Editing a minibinder against a DUF952 protein

The target, a DUF952 domain-containing protein from Plantibacter (possibly one domain of it): MTKILHVAIVDDWEASRPFGEYEVSTRAVPFVDAGFVHATTADGLPEVLDRVYGSLQLPLLLIVLDAEELQAAGAEVTWEPAPRVLAPLPTAGPAVIAELPLERDATGAWQVPAALAGLTMG

The starting design, a 78-residue helical minibinder: NIGETASSLRINFLKRYDFLKKQFENGKISNKEIIEQLRKFEDYFDKREKKASPEQKTSIKIMKKGIKKLIKEYEKSQ

The predicted pose of the binder on its target:
Amino acid sequence: MTKILHVAIVDDWEASRPFGEYEVSTRAVPFVDAGFVHATTADGLPEVLDRVYGSLQLPLLLIVLDAEELQAAGAEVTWEPAPRVLAPLPTAGPAVIAELPLERDATGAWQVPAALAGLTMG
Amino acid sequence: NIGETASSLRINFLKRYDFLKKQFENGKISNKEIIEQLRKFEDYFDKREKKASPEQKTSIKIMKKGIKKLIKEYEKSQ
Repeated sequence: MTKILHVAIVDDWEASRPFGEYEVSTRAVPFVDAGFVHATTADGLPEVLDRVYGSLQLPLLLIVLDAEELQAAGAEVTWEPAPRVLAPLPTAGPAVIAELPLERDATGAWQVPAALAGLTMG
Repeated sequence: NIGETASSLRINFLKRYDFLKKQFENGKISNKEIIEQLRKFEDYFDKREKKASPEQKTSIKIMKKGIKKLIKEYEKSQ
């Protein structure tokens, strides 16, 4: 089971939830403009948080996804070398393993959530 | 934060829509009436989107797309 990670702005995820589909690629970039949902791995997460979200004051979620369940639901996953999901994300169901709130440390940097270590399969 | 954020707009819309949906289900308003109310929300979100930050624009666009889906569903069920 391959886990991939998406950093979501809470407002985007919650606005999507009643309709079952999440159509955002990354910070302020709609799915329709990019053609994919940006994802990363546990190893890539610190760089994404720092580079893309470091200046953002809005609440963030880490969405933990099962790549095999995404593909079973018809959402192609590619690796270039970072993972990309070529369809909107479902907001519920077996492909969504966890929704982990992100927190900043005392210096203001976004932290990798401690709960993620228990969820990643190596 | 205070004021009308994307989160505030979303919460207010969902609360009002829950009320309208119940009115529709109880036969107190028609398809035409609930569609008209949804179009008013669409117009309101259009105005708020123009002044929103890029991140908030994204959230507002998501809500507007959801409203358009609801309108289509009520149009199909007439």

The site centers on a target helix carrying D11, D12, E14, A15, S16, P18 and F19. Around it lie I9 on a strand and the loop residues E23, V24, R27, A28, V29, P30, L56 and L58. The binder faces this surface with helices 1 and 3.

All structures and binding outcomes here are computed, not measured. Each step edits the reference, the best design so far. Edited residues belong to the binder, and their partners to the target.

Step 1. E55, on helix 3, rests against target I9, R27, A28, L56 and L58 and forms a salt bridge with R27. Can I order E55F without worrying about losing binding? Result: No, predicted binding drops sharply. Phenylalanine keeps most of those neighbors but loses A28 and the salt bridge, and binder S59 gives up a hydrogen bond to target D12. Some new packing elsewhere apparently cannot make up for this.

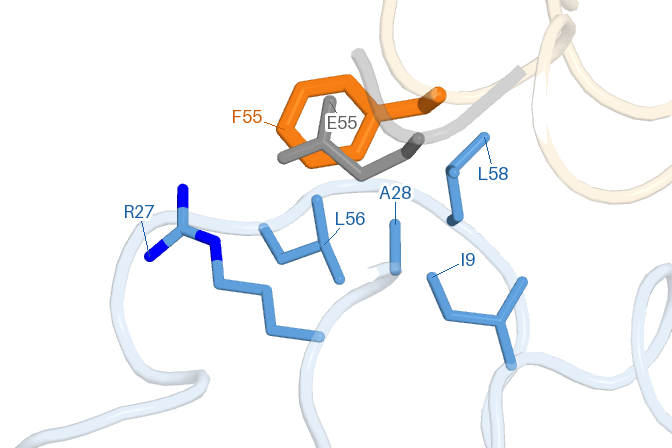
E55F beside target I9, R27, A28, L56 and L58, with the old side chain gray, the new one orange and target residues blue. Here and below, any dashes link polar atoms that lie close in one sampled model; the discussion ignores those that don't recur across predictions.

Step 2. S7, on helix 1, only grazes target D11. Is the S7T variant predicted to bind more strongly? Result: No, it appears comparable. Threonine keeps a hydroxyl and hydrogen-bonds to D11, but with no clear benefit, so the starting design remains the reference.

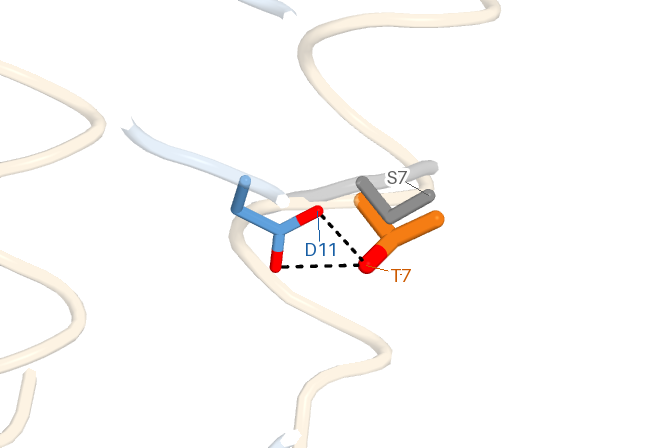
S7T beside target D11.

Step 3. S7 and helix 3's M63 brush target D11 and A15 respectively, while E55 pairs with R27. Is S7D/E55N/M63N deleterious to binding? Result: Yes, it is predicted to be severely so. The binder can no longer be placed reliably. An acid near D11, a missing partner for R27 and a polar group near A15 could each contribute.

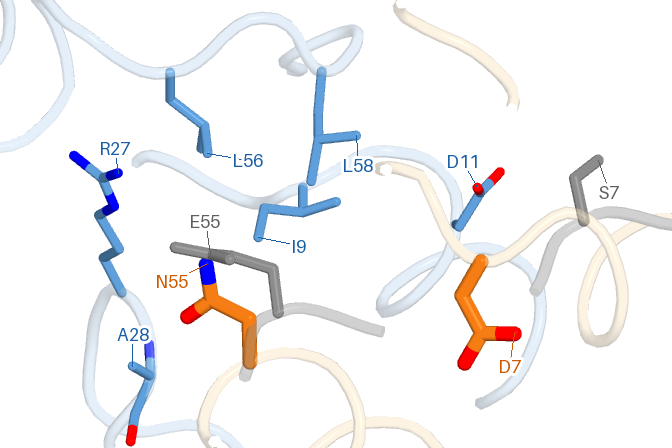
E55N and S7D with target I9, D11, R27, A28, L56 and L58.

Step 4. S7 again starts in light contact with target D11. Does S7N make this a weaker binder? Result: Yes, a much weaker one in the prediction. Asparagine also just skims D11, but binder R10 loses its salt bridge to that residue. The amide may disturb this pairing in a way that serine and threonine do not.

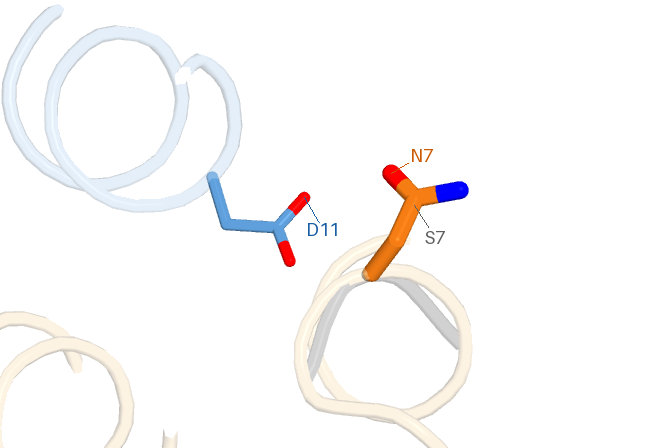
S7N beside target D11.

Step 5. L14, on helix 1, leans against target P18. Can I order L14F without worrying about losing binding? Result: Yes, predicted binding improves. Phenylalanine reaches F19 as well as P18, and an aromatic ring plausibly covers this proline and its aromatic neighbor better. Along helix 3, T58 and M63 gain packing with target D12 and A15, while S59 loses a hydrogen bond and K65 some packing. L14F joins the reference.

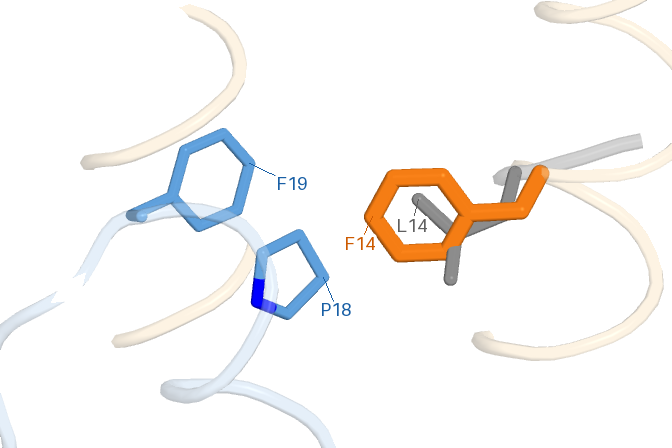
L14F with target P18 and F19.

Step 6. On helix 1, A6 grazes target D11, while R10 forms a salt bridge with D11 and lies against E14 and A15. I62, on helix 3, sits against D12, A15 and S16. Is A6S/R10E/I62V predicted to bind more strongly? Result: No, it appears to bind far more weakly. S6 gains a backbone hydrogen bond to D11, but E10 puts a negative charge beside that acid, and the shorter V62 loses D12. Repulsion is a likely contributor, though the edits cannot be separated here.

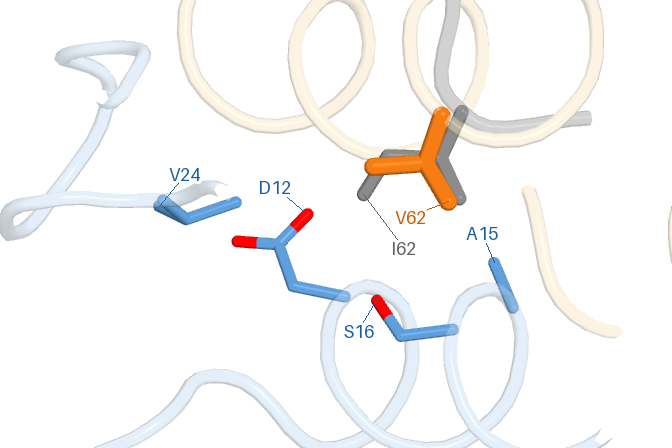
I62V with target D12, A15, S16 and V24.

Step 7. E55 pairs with target R27 amid I9, A28, L56 and L58. Is E55Q deleterious to binding? Result: Yes, the predicted loss is large. Glutamine still meets I9, L56 and L58 but lets go of R27 and A28. Since it is nearly glutamate's shape without the charge, this points to the salt bridge as the important feature.

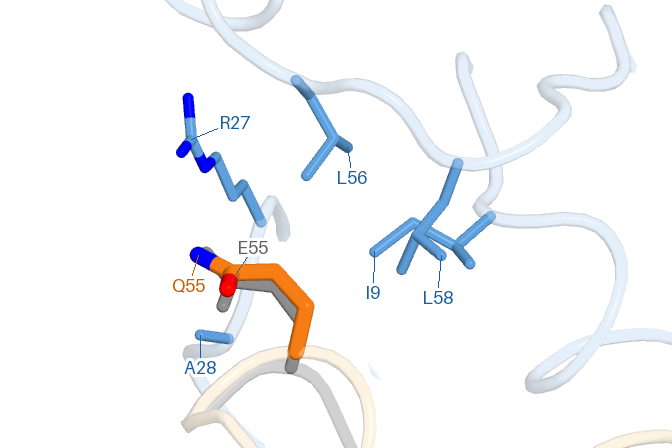
E55Q with target I9, R27, A28, L56 and L58.

Step 8. R10 lies across target E14 and A15 and pairs with D11. Does R10T make this a weaker binder? Result: Yes, it is predicted to be weaker. Threonine retains only A15. Binder S59 recovers its hydrogen bond to D12, but this acidic stretch seems to prefer a long, positive side chain at position 10.

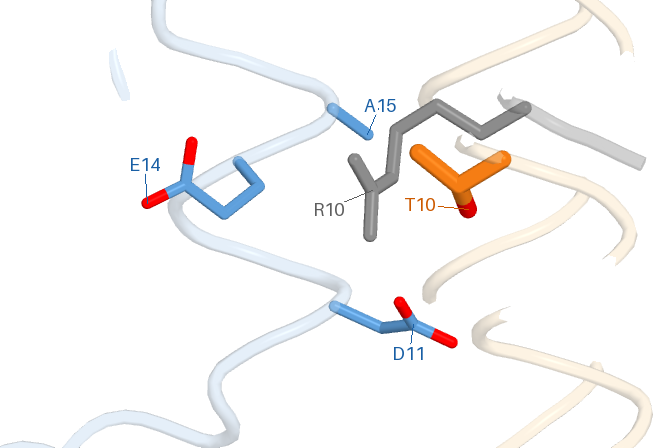
R10T with target D11, E14 and A15.

Step 9. In the current reference, M63 rests against target A15. Can I order M63Q without worrying about losing binding? Result: No, expect a steep drop. Glutamine hardly reaches A15, and other helix 3 contacts fall away: T58 with target D12, I62 with S16, and L70 with F19. A polar amide probably sits poorly against alanine's methyl group, loosening the helix.

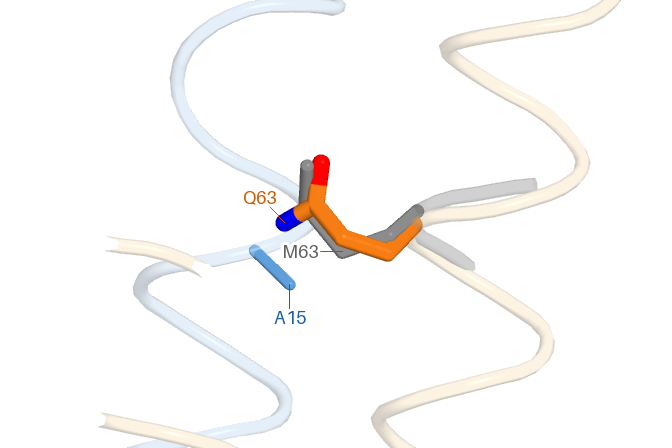
M63Q beside target A15.

Step 10. I62 nestles against target D12, A15 and S16. Is I62E predicted to bind more strongly? Result: No, it appears far weaker, with no dependable binding orientation. The likely trouble is replacing hydrophobic packing with a charge that is costly to bury, especially next to acidic D12.

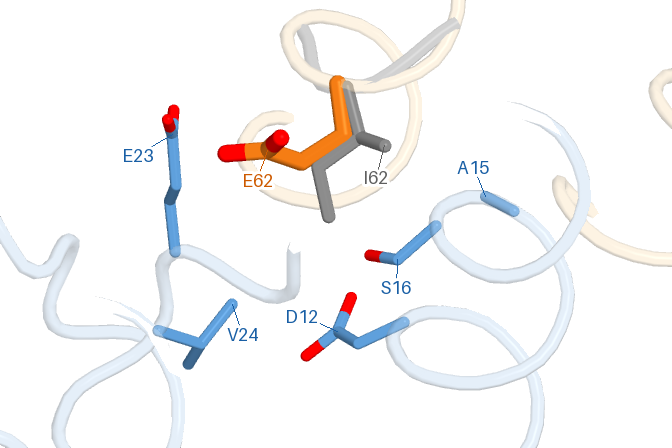
I62E, overlaid on the earlier design's pose, with target D12, A15, S16, E23 and V24.

Step 11. Besides target R27, E55 has nonpolar neighbors in I9, A28, L56 and L58. Is E55L deleterious to binding? Result: Yes, it is predicted to be deleterious. Leucine touches only L56 and L58, and like phenylalanine and glutamine it cannot form the salt bridge. The contacts do not explain why it costs less than those two.

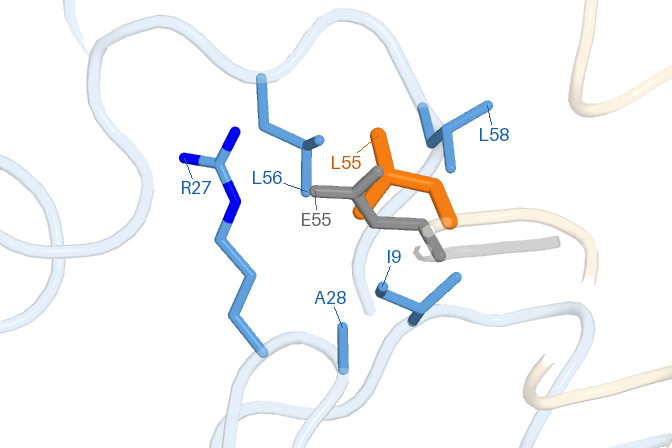
E55L with target I9, R27, A28, L56 and L58.

Step 12. A6 lightly touches target D11, while E55 and K65, both on helix 3, form salt bridges with R27 and E23 respectively. Does A6V/E55W/K65Y make this a weaker binder? Result: Yes, far weaker by prediction, and its placement becomes uncertain. Trading both charged partners for bulky aromatics is a plausible cause, but no single edit can be blamed.

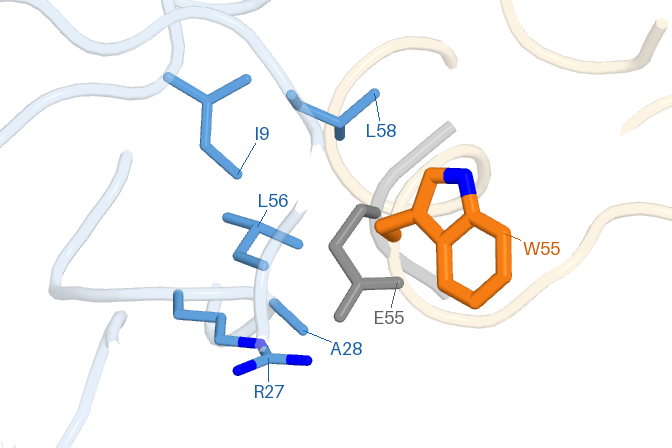
E55W with target I9, R27, A28, L56 and L58.

Step 13. S59, on helix 3, touches target D11 and D12, with a backbone hydrogen bond to D12. Can I order S59T without worrying about losing binding? Result: Yes, binding is expected to improve. Threonine keeps the D11 contact and the backbone bond, and adds a side-chain hydrogen bond to D12. Its branching may hold the hydroxyl in a useful orientation. Binder S7 also gains a hydrogen bond to D11, and K65 settles against E23 again, though T58 leaves D12. S59T joins the reference.

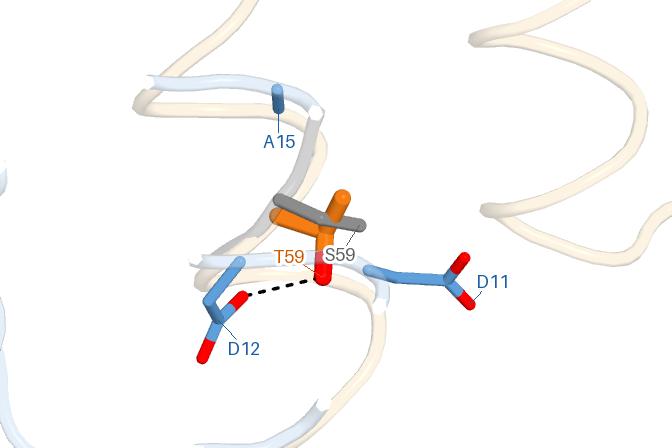
S59T with target D11, D12 and A15.

Step 14. S7 now hydrogen-bonds to target D11, while on helix 3, T58 touches V24 and M63 touches A15. Is S7T/T58V/M63L predicted to bind more strongly? Result: Yes, it appears to. T7 and L63 preserve their predecessors' contacts, and binder R10 gains packing with D11. V58 reaches A28 and P30 as well as V24. Swapping a hydroxyl for a methyl plausibly suits that nonpolar loop, but T58V is not tested alone, so the credit is shared. All three edits join the reference.

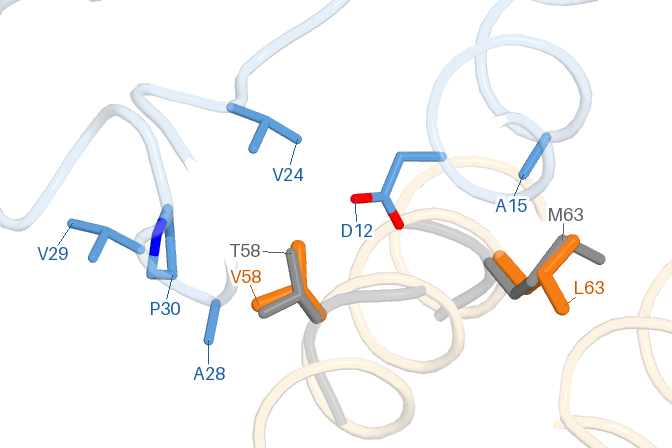
T58V and M63L with target D12, A15, V24, A28, V29 and P30.

Step 15. K61, on helix 3, has no lasting contact with the target. Is K61G deleterious to binding? Result: No, it is predicted to be about neutral. Glycine makes no persistent contact either, and although it tends to destabilize helices, no clear cost shows here. The reference keeps K61.

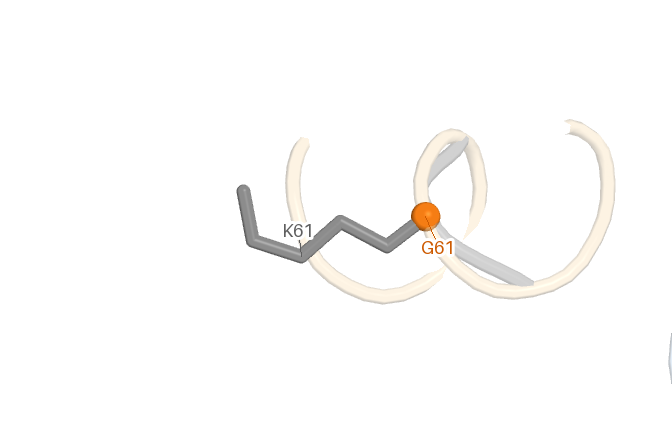
K61G, with no target residue near enough to draw.

Step 16. I62 still sits against target D12, A15 and S16. Does I62N make this a weaker binder? Result: Yes, the modelled binding is much weaker. Asparagine holds none of those contacts, the binder shifts position, and T59 loses its backbone hydrogen bond to target D12. With a neutral polar residue failing as glutamate does, position 62 appears to need hydrophobic bulk.

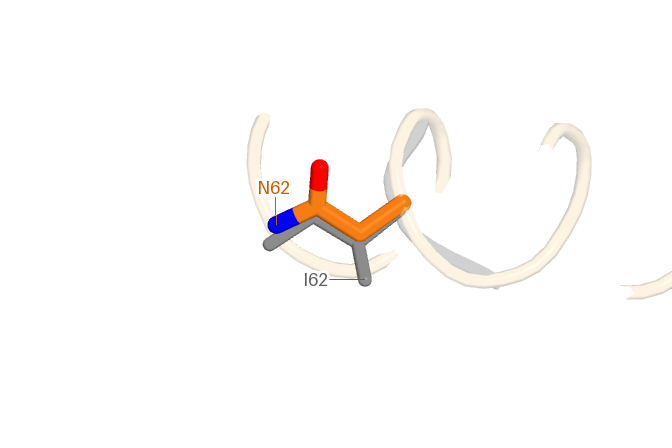
I62N, with the old binder overlaid on the new pose and no target residue near enough to draw.

Step 17. K32 lies on helix 2, without a regular partner on the target. Can I order K32S without worrying about losing binding? Result: Yes, predicted binding holds about steady. Serine likewise stays out of the interface, which probably explains the indifference. The reference keeps K32.

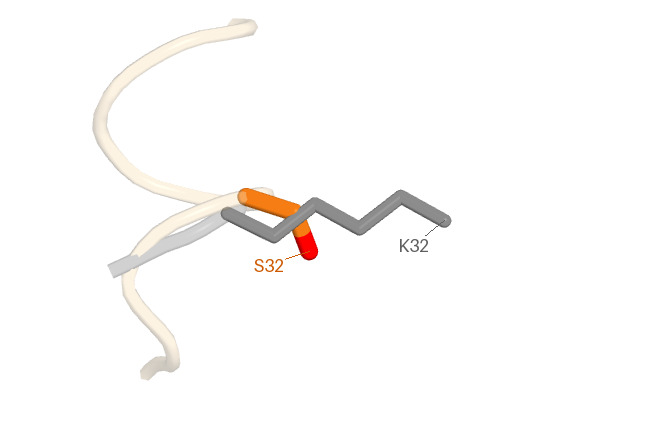
K32S, with no target residue near enough to draw.

Step 18. R10 pairs with target D11 and touches E14 and A15, F14 covers P18 and F19, and I62 meets D12, A15 and S16. Is R10E/F14M/I62V predicted to bind more strongly? Result: No, it appears far weaker. E10 brings like charges together at D11, M14 loses F19, and V62 retains only A15. Binder V58 picks up target V29, but repulsion and thinner packing together probably outweigh that.

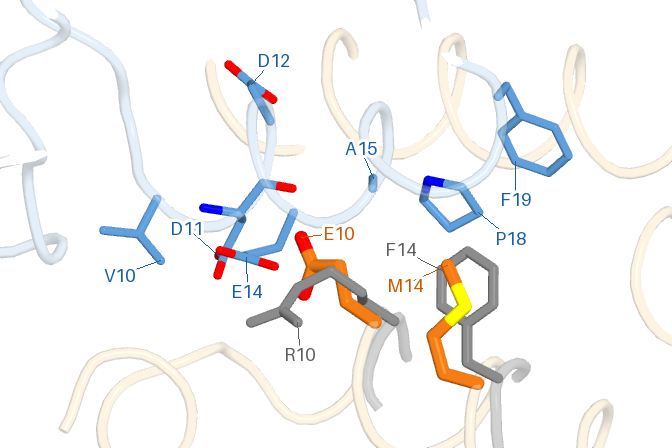
R10E and F14M with target V10, D11, D12, E14, A15, P18 and F19.

The best design is the reference from step 14, carrying S7T/L14F/T58V/S59T/M63L. It has a confidently modelled interface and is predicted to bind far better than the start.

Its sequence: NIGETATSLRINFFKRYDFLKKQFENGKISNKEIIEQLRKFEDYFDKREKKASPEQKVTIKILKKGIKKLIKEYEKSQ

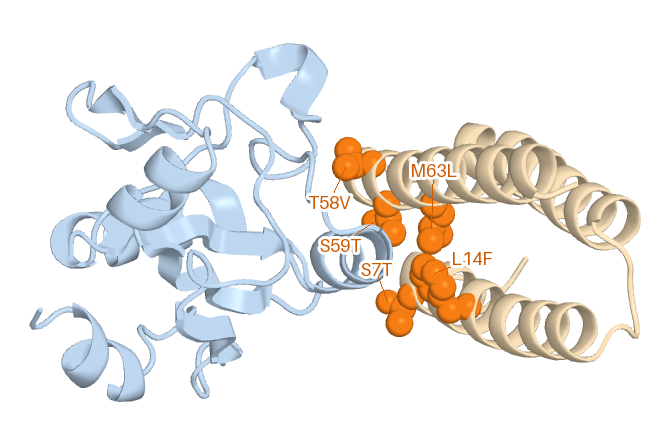
The final complex, with the target pale blue, the binder pale orange and side chains that differ from the start as orange spheres.

So what does this target want? The predictions favor complementary charges: arginine at binder position 10 for target D11, and glutamate at 55 for R27. K65 supplies a similar pairing with E23, though it is never edited alone. They also favor small hydroxyl side chains by target D11 and D12, with threonine at 59 and either serine or threonine at 7.

For packing, the predictions favor phenylalanine at 14 over target P18 and F19, isoleucine at 62 against the target helix, and methionine or leucine at 63 against A15. Valine at 58 fits the loop at V24, A28 and P30, although its evidence comes from a combined edit, and the unedited L70 adds cover for F19.

The predictions argue against removing the charge at 10 or 55, placing acids near target D11 and D12, putting asparagine at 7, or making 62 or 63 polar. Positions 32 and 61 tolerate the edits tried, with no clear gain.